The target was the bacterial (NiFe) hydrogenase maturation protein HypC.

Target sequence: MCLAIPAKVVTIDRSMAKVDMMGNERVVSIDLVPEVTIGEYVLVHAGFAIGIIDAESAKETEELLLEVAMAYEEE

Starting nanobody binder, numbered sequentially along the chain: QVQLVESGGGLVQAGGTLKLSCAASGSTDSINRMAWYRQAPGKQRELVASITNYGKIKYADSVKGRFTISKDNAENTLYLRMNSLKPEDTAVYYCKAVALEGFGLASYWGQGTQVTVSS

Nothing was tested at the bench, so all structures and effects on binding are computed predictions.

The first mutant, N32→K in the binder's CDR1, was predicted to stabilize the complex greatly. The asparagine had only rested against target L66. Lysine kept that contact, lay against target M22, and hydrogen-bonded to the M22 backbone and to N24. Its length and terminal amine probably let it bridge the L66 helix and this neighboring loop and strand. Elsewhere, binder Y37 met target M70, and binder Y54 hydrogen-bonded to target E62. This mutant became the reference.

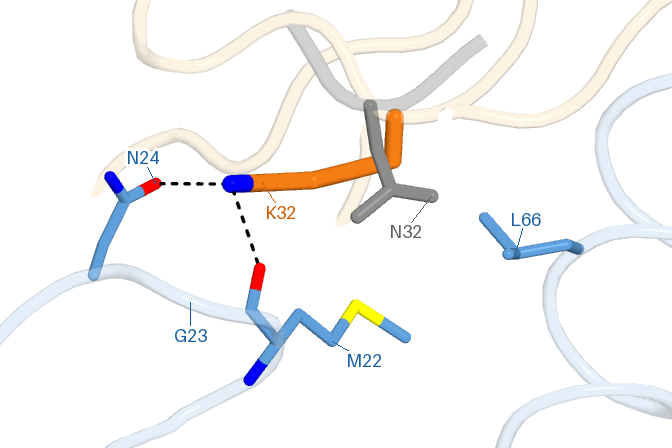
N32→K beside target M22, G23, N24 and L66, with the old side chain in gray, the new one in orange and target residues in blue. Here and below, any dashes link polar atoms that lie close in one sampled model; some don't hold up in repeat predictions, and the text doesn't count them.

Introducing D29→L into CDR1 sharply decreased the predicted affinity. The backbone of D29 had hydrogen-bonded to target N24, which the leucine only grazed, and a new contact between binder W109 and target E73 did not compensate. Because the lost bond came from the main chain, aspartate may have helped to hold the loop in shape. The reference was kept.

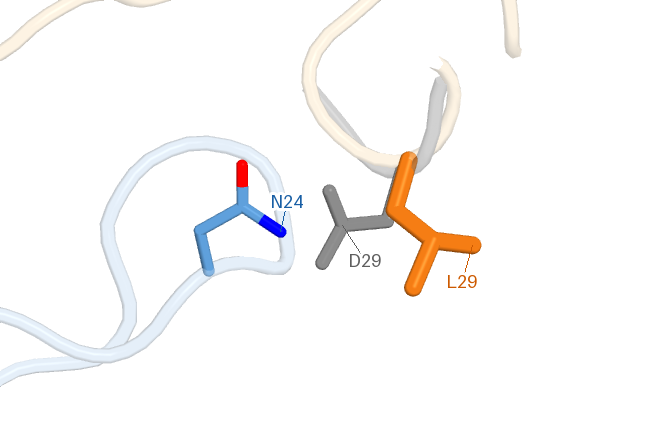
D29→L next to target N24.

Modeling suggested that, with L100→S and S107→V together in CDR3, the binder lost much of its affinity. L100 had nestled against target M21, M22, N24 and R26, whereas S107 had scarcely reached A69. The mutant could not be placed reliably on the target. Loss of the leucine's nonpolar bulk was a plausible cause, but the swaps were not separated, and both were dropped.

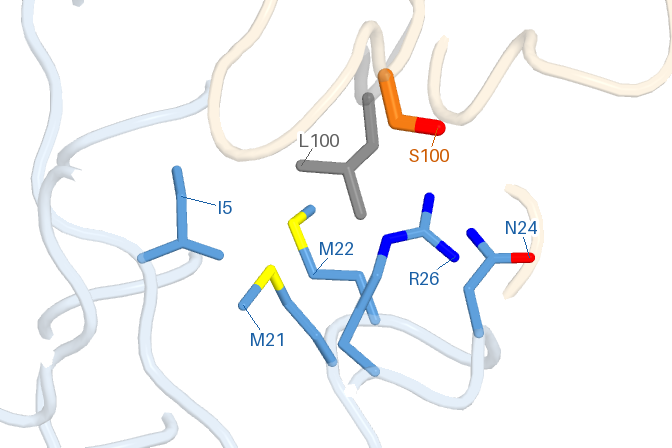
L100→S among target I5, M21, M22, N24 and R26.

Pairing G104→D with S107→I in CDR3 was computed to be favorable. Isoleucine gave position 107 a nonpolar contact with Y72 on the target helix, in place of the serine's faint touch on A69. D104 only skimmed target M1, L3 and I5, much as glycine had skimmed I5. Binder L100 gained a backbone hydrogen bond to target R26, while the Y37 and Y54 contacts from the first mutant were lost, as was a salt bridge from binder R33 to target E67. Neither swap could be credited alone, and both entered the reference.

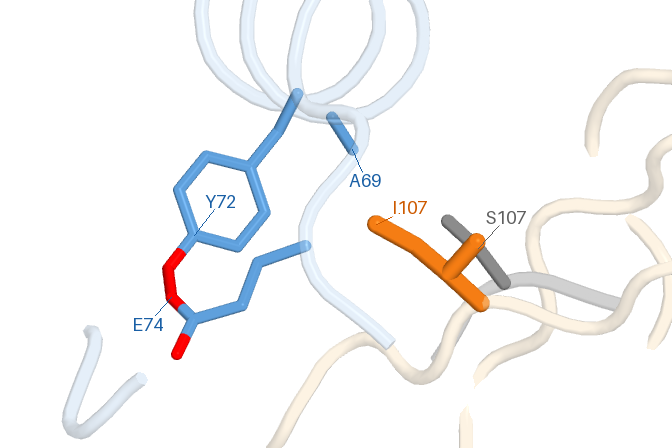
S107→I near target A69, Y72 and E74.

With L100→G and F103→L in CDR3, the predicted grip on the target was far looser than before. F103 had sat against target M21, R26, V28, V44 and G47, sharing M21 and R26 with L100. No trustworthy arrangement of the complex emerged. Shrinking both side chains probably left this largely nonpolar patch underfilled, although their separate shares were unknown. The mutant was discarded.

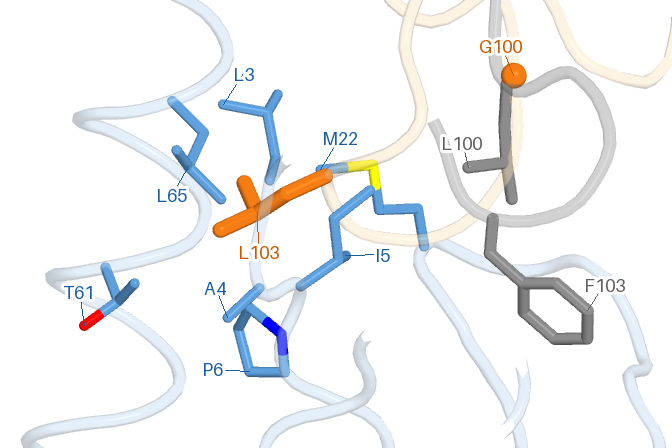
F103→L and L100→G laid onto the earlier design's pose, with target L3, A4, I5, P6, M22, T61 and L65.

In the calculations, F103→A alone appeared to compromise binding severely. The binder no longer took up a well-defined position on the target. A methyl group presumably could not span the surface from target M21 to V44 that the ring had covered, so phenylalanine stayed.

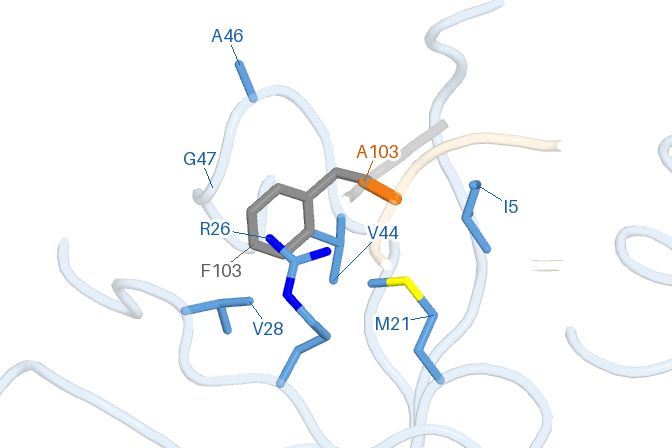
F103→A facing target I5, M21, R26, V28, V44, A46 and G47.

The CDR3 swap D104→N left the modeled stability of the complex essentially unchanged. Like aspartate, asparagine only brushed M1, L3 and I5 at the target's N-terminus. The negative charge therefore seemed dispensable at this lightly engaged position. The reference retained D104.

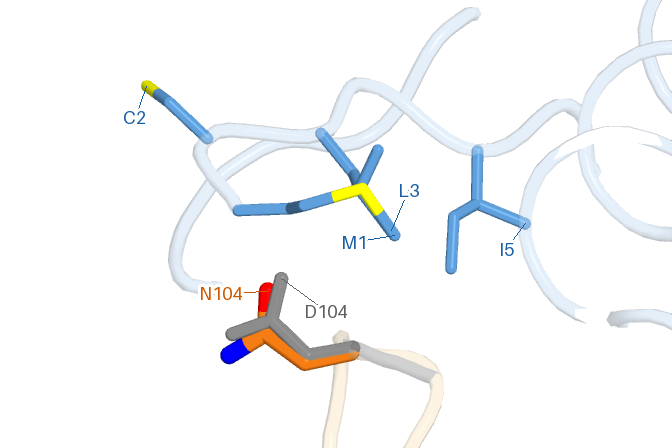
D104→N near target M1, C2, L3 and I5.

Introducing F103→D greatly decreased the expected affinity, and the model found no convincing way to dock the mutant. Although target R26 offered a positive charge nearby, the ring's other partners had been mostly nonpolar. A short carboxylate would probably fill that site poorly and be costly to strip of water. The swap was not kept.

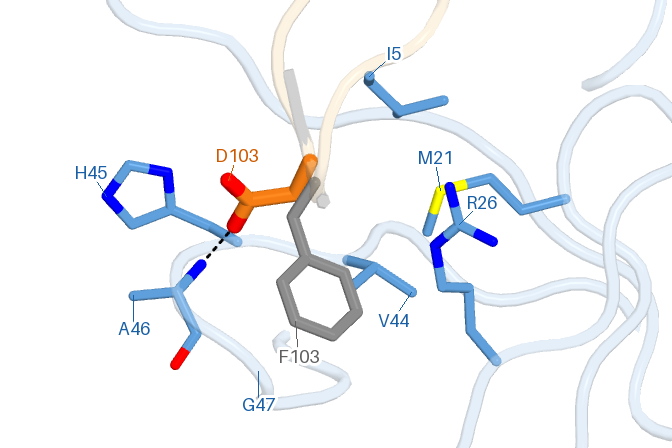
F103→D amid target I5, M21, R26, V44, H45, A46 and G47.

Modeling suggested that, upon S50→I in CDR2, the binder retained about the same affinity. Isoleucine settled against target M70, which serine had hardly reached. The contacts did not explain why this added packing brought no gain. Serine remained in the reference.

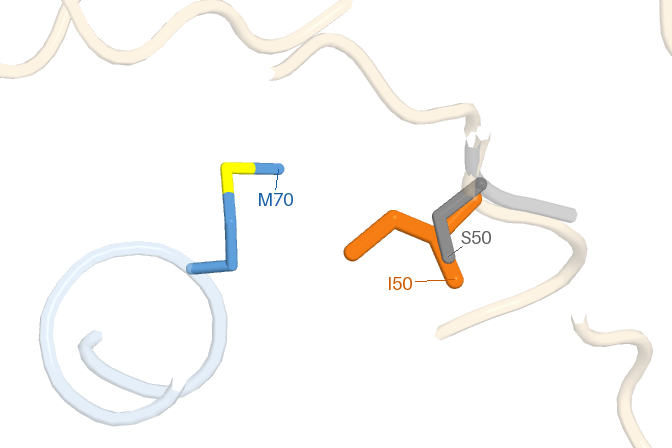
S50→I beside target M70.

The swap F103→V was predicted to be unfavorable. Valine still met target M21, R26 and V44 but no longer reached V28 or G47. Binder L100 also lost target M22, while binder L105 gained a main-chain hydrogen bond with target M1. A branched nonpolar side chain apparently replaced part of the ring, consistent with a smaller penalty than for alanine or aspartate. The reference was unchanged.

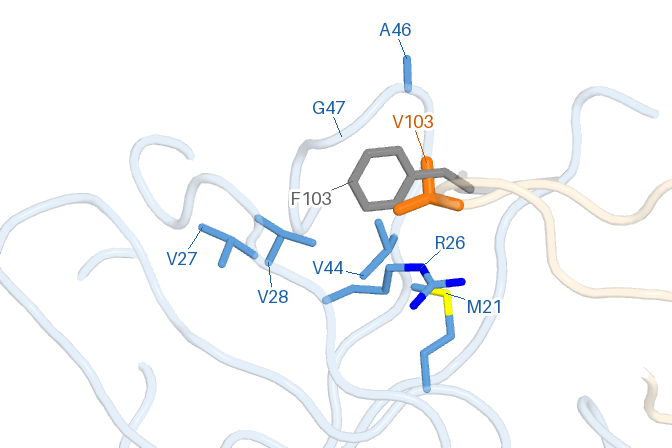
F103→V with target M21, R26, V27, V28, V44, A46 and G47.

With the reversion K32→N, the binder's modeled grip was much looser than before. Asparagine again touched only target L66, giving up the packing on M22 and the hydrogen bonds to M22 and N24. A new contact between binder I107 and target A69 did not offset this. Lysine's advantage thus held with the altered CDR3, and it was retained.

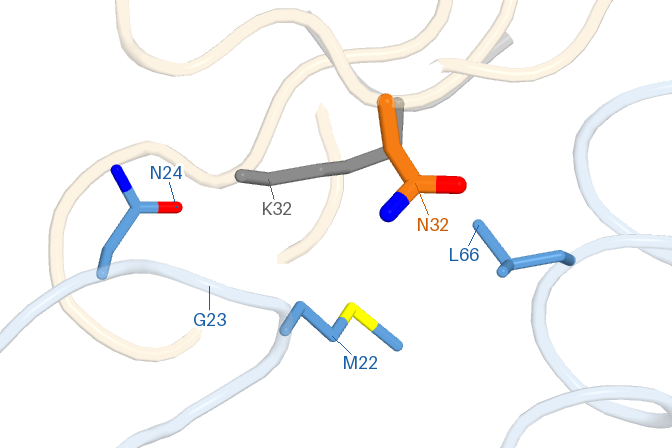
K32→N beside target M22, G23, N24 and L66.

Combining S30→Y in CDR1 with F103→S in CDR3 appeared, in the model, to weaken binding drastically. S30 had made only glancing contact with target N24, and the mutant's placement was too uncertain to assign new contacts. The earlier single swaps at 103 suggested that losing the ring could suffice, leaving the tyrosine's effect unknown. Neither swap was carried forward.

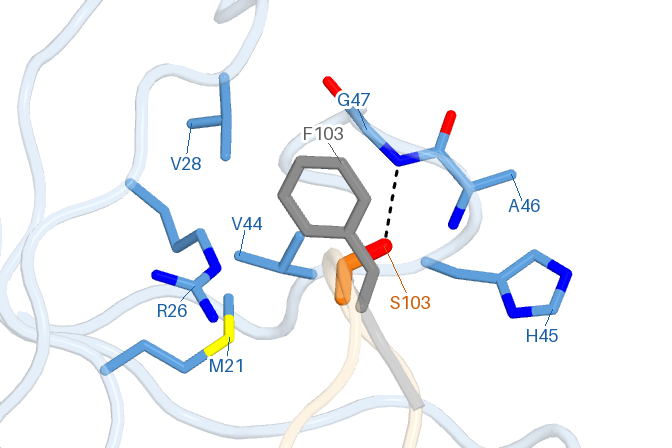
F103→S facing target M21, R26, V28, V44, H45, A46 and G47.

Together, K32→H in CDR1 and I107→Y in CDR3 were predicted to destabilize the complex strongly. No dependable bound structure was obtained. Histidine, shorter and usually neutral, may have been unable to reproduce the lysine's bonds to target M22 and N24, and tyrosine may have been too bulky where isoleucine had met target Y72. The two effects could not be distinguished, and the reference stood.

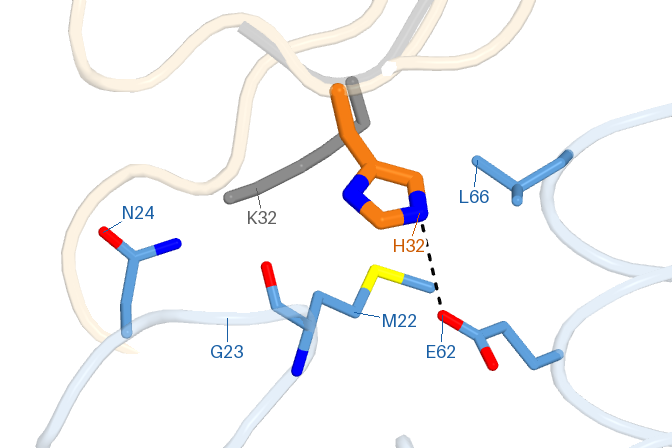
K32→H near target M22, G23, N24, E62 and L66.

Introducing F103→Y left the predicted affinity about the same. Tyrosine preserved the phenylalanine's contacts, extended to target A46 and hydrogen-bonded to the backbone of target V27, while binder L100 lost target M22. The aromatic ring seemed to be what mattered, with the hydroxyl tolerated but giving no net benefit. F103 was kept.

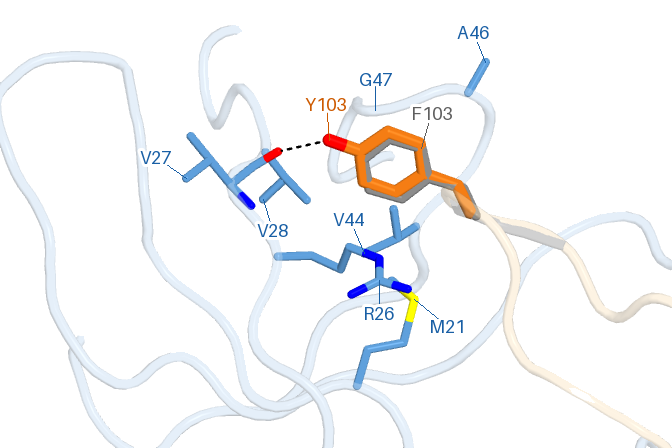
F103→Y with target M21, R26, V27, V28, V44, A46 and G47.

Modeling suggested that, upon L105→T in CDR3, the binder lost a great deal of affinity. The leucine had lain among target L3, M22, L65 and L66, a hydrophobic cluster joining loop and helix residues. With threonine, the binding mode was unresolved. This shorter, more polar side chain probably could not fill the cluster, and the swap was dropped.

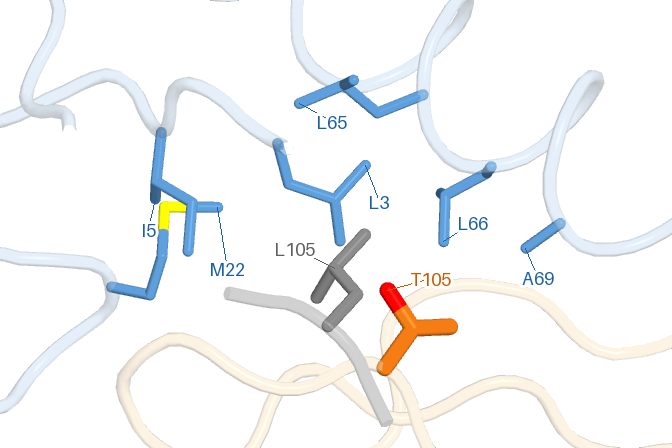
L105→T among target L3, I5, M22, L65, L66 and A69.

The CDR3 pair L100→Q and L105→I was computed to be highly unfavorable, and it yielded no credible complex. Glutamine put a polar amide where leucine had covered target M21 and M22. Isoleucine kept position 105 nonpolar but branched closer to the backbone, which may have fitted poorly against target L65 and L66. Either swap could have been responsible, and both leucines were retained.

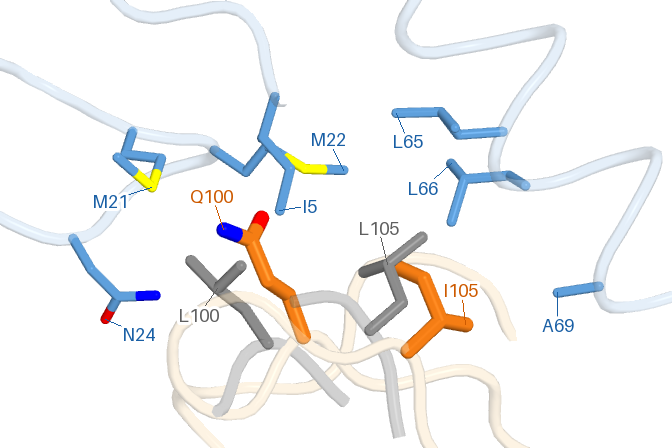
L100→Q and L105→I with target I5, M21, M22, N24, L65, L66 and A69.

With R33→G in CDR1, the predicted grip on the target was tighter than before. Arginine had leaned on target L66 and M70, which glycine barely reached. However, binder T52 and Y54 now met L66, and binder Y37 met target E73, although binder L100 lost M22 and binder L105 lost L66. Removing the long side chain may have let CDR2 settle closer to the target helix. This mutant became the reference.

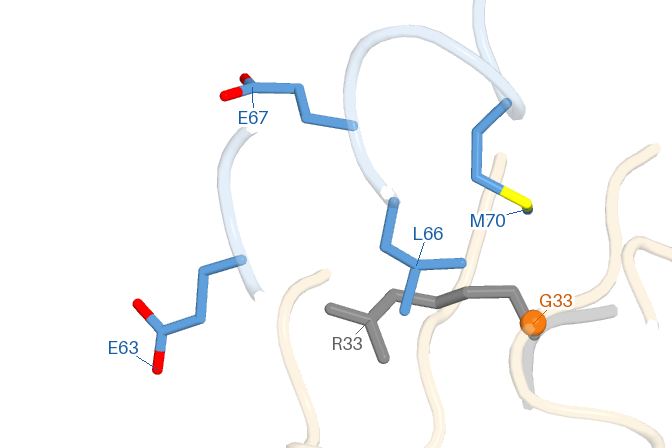
R33→G beside target E63, L66, E67 and M70.

That reference was the best design overall. It carried N32→K, R33→G, G104→D and S107→I, and it was predicted to bind far better than the starting nanobody, with a confidently modeled interface.

Final sequence: QVQLVESGGGLVQAGGTLKLSCAASGSTDSIKGMAWYRQAPGKQRELVASITNYGKIKYADSVKGRFTISKDNAENTLYLRMNSLKPEDTAVYYCKAVALEGFDLAIYWGQGTQVTVSS

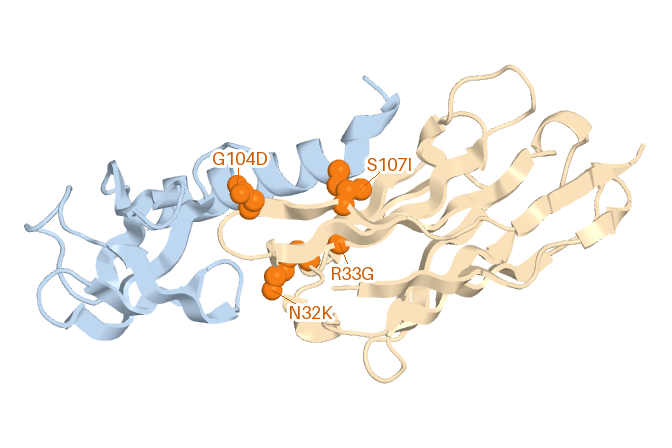
The final complex, with the target in pale blue, the binder in pale orange and side chains that differ from the start as orange spheres.

For this target, the predictions favored a binder that covered the nonpolar patches with large side chains from CDR3. Position 103 needed an aromatic ring, phenylalanine or tyrosine, against target M21, R26, V28, V44 and G47. Leucine was favored at 105, against target M22 and L65, and probably at 100, although that position was only changed alongside others. In CDR1, the models favored lysine at 32 to reach target M22 and N24, aspartate over leucine at 29, and glycine over arginine at 33.

Along the target helix, the final model placed binder Y37 and K96 in hydrogen bonds to the backbone and binder K56 and K58 in salt bridges with E67, though none of these was varied. Isoleucine at 107, against target Y72, was favored only as part of a pair. The predictions argued against small or charged residues at 103, threonine at 105 and asparagine at 32, and they gave no reward for extra bulk at 50 or a hydroxyl on the ring at 103.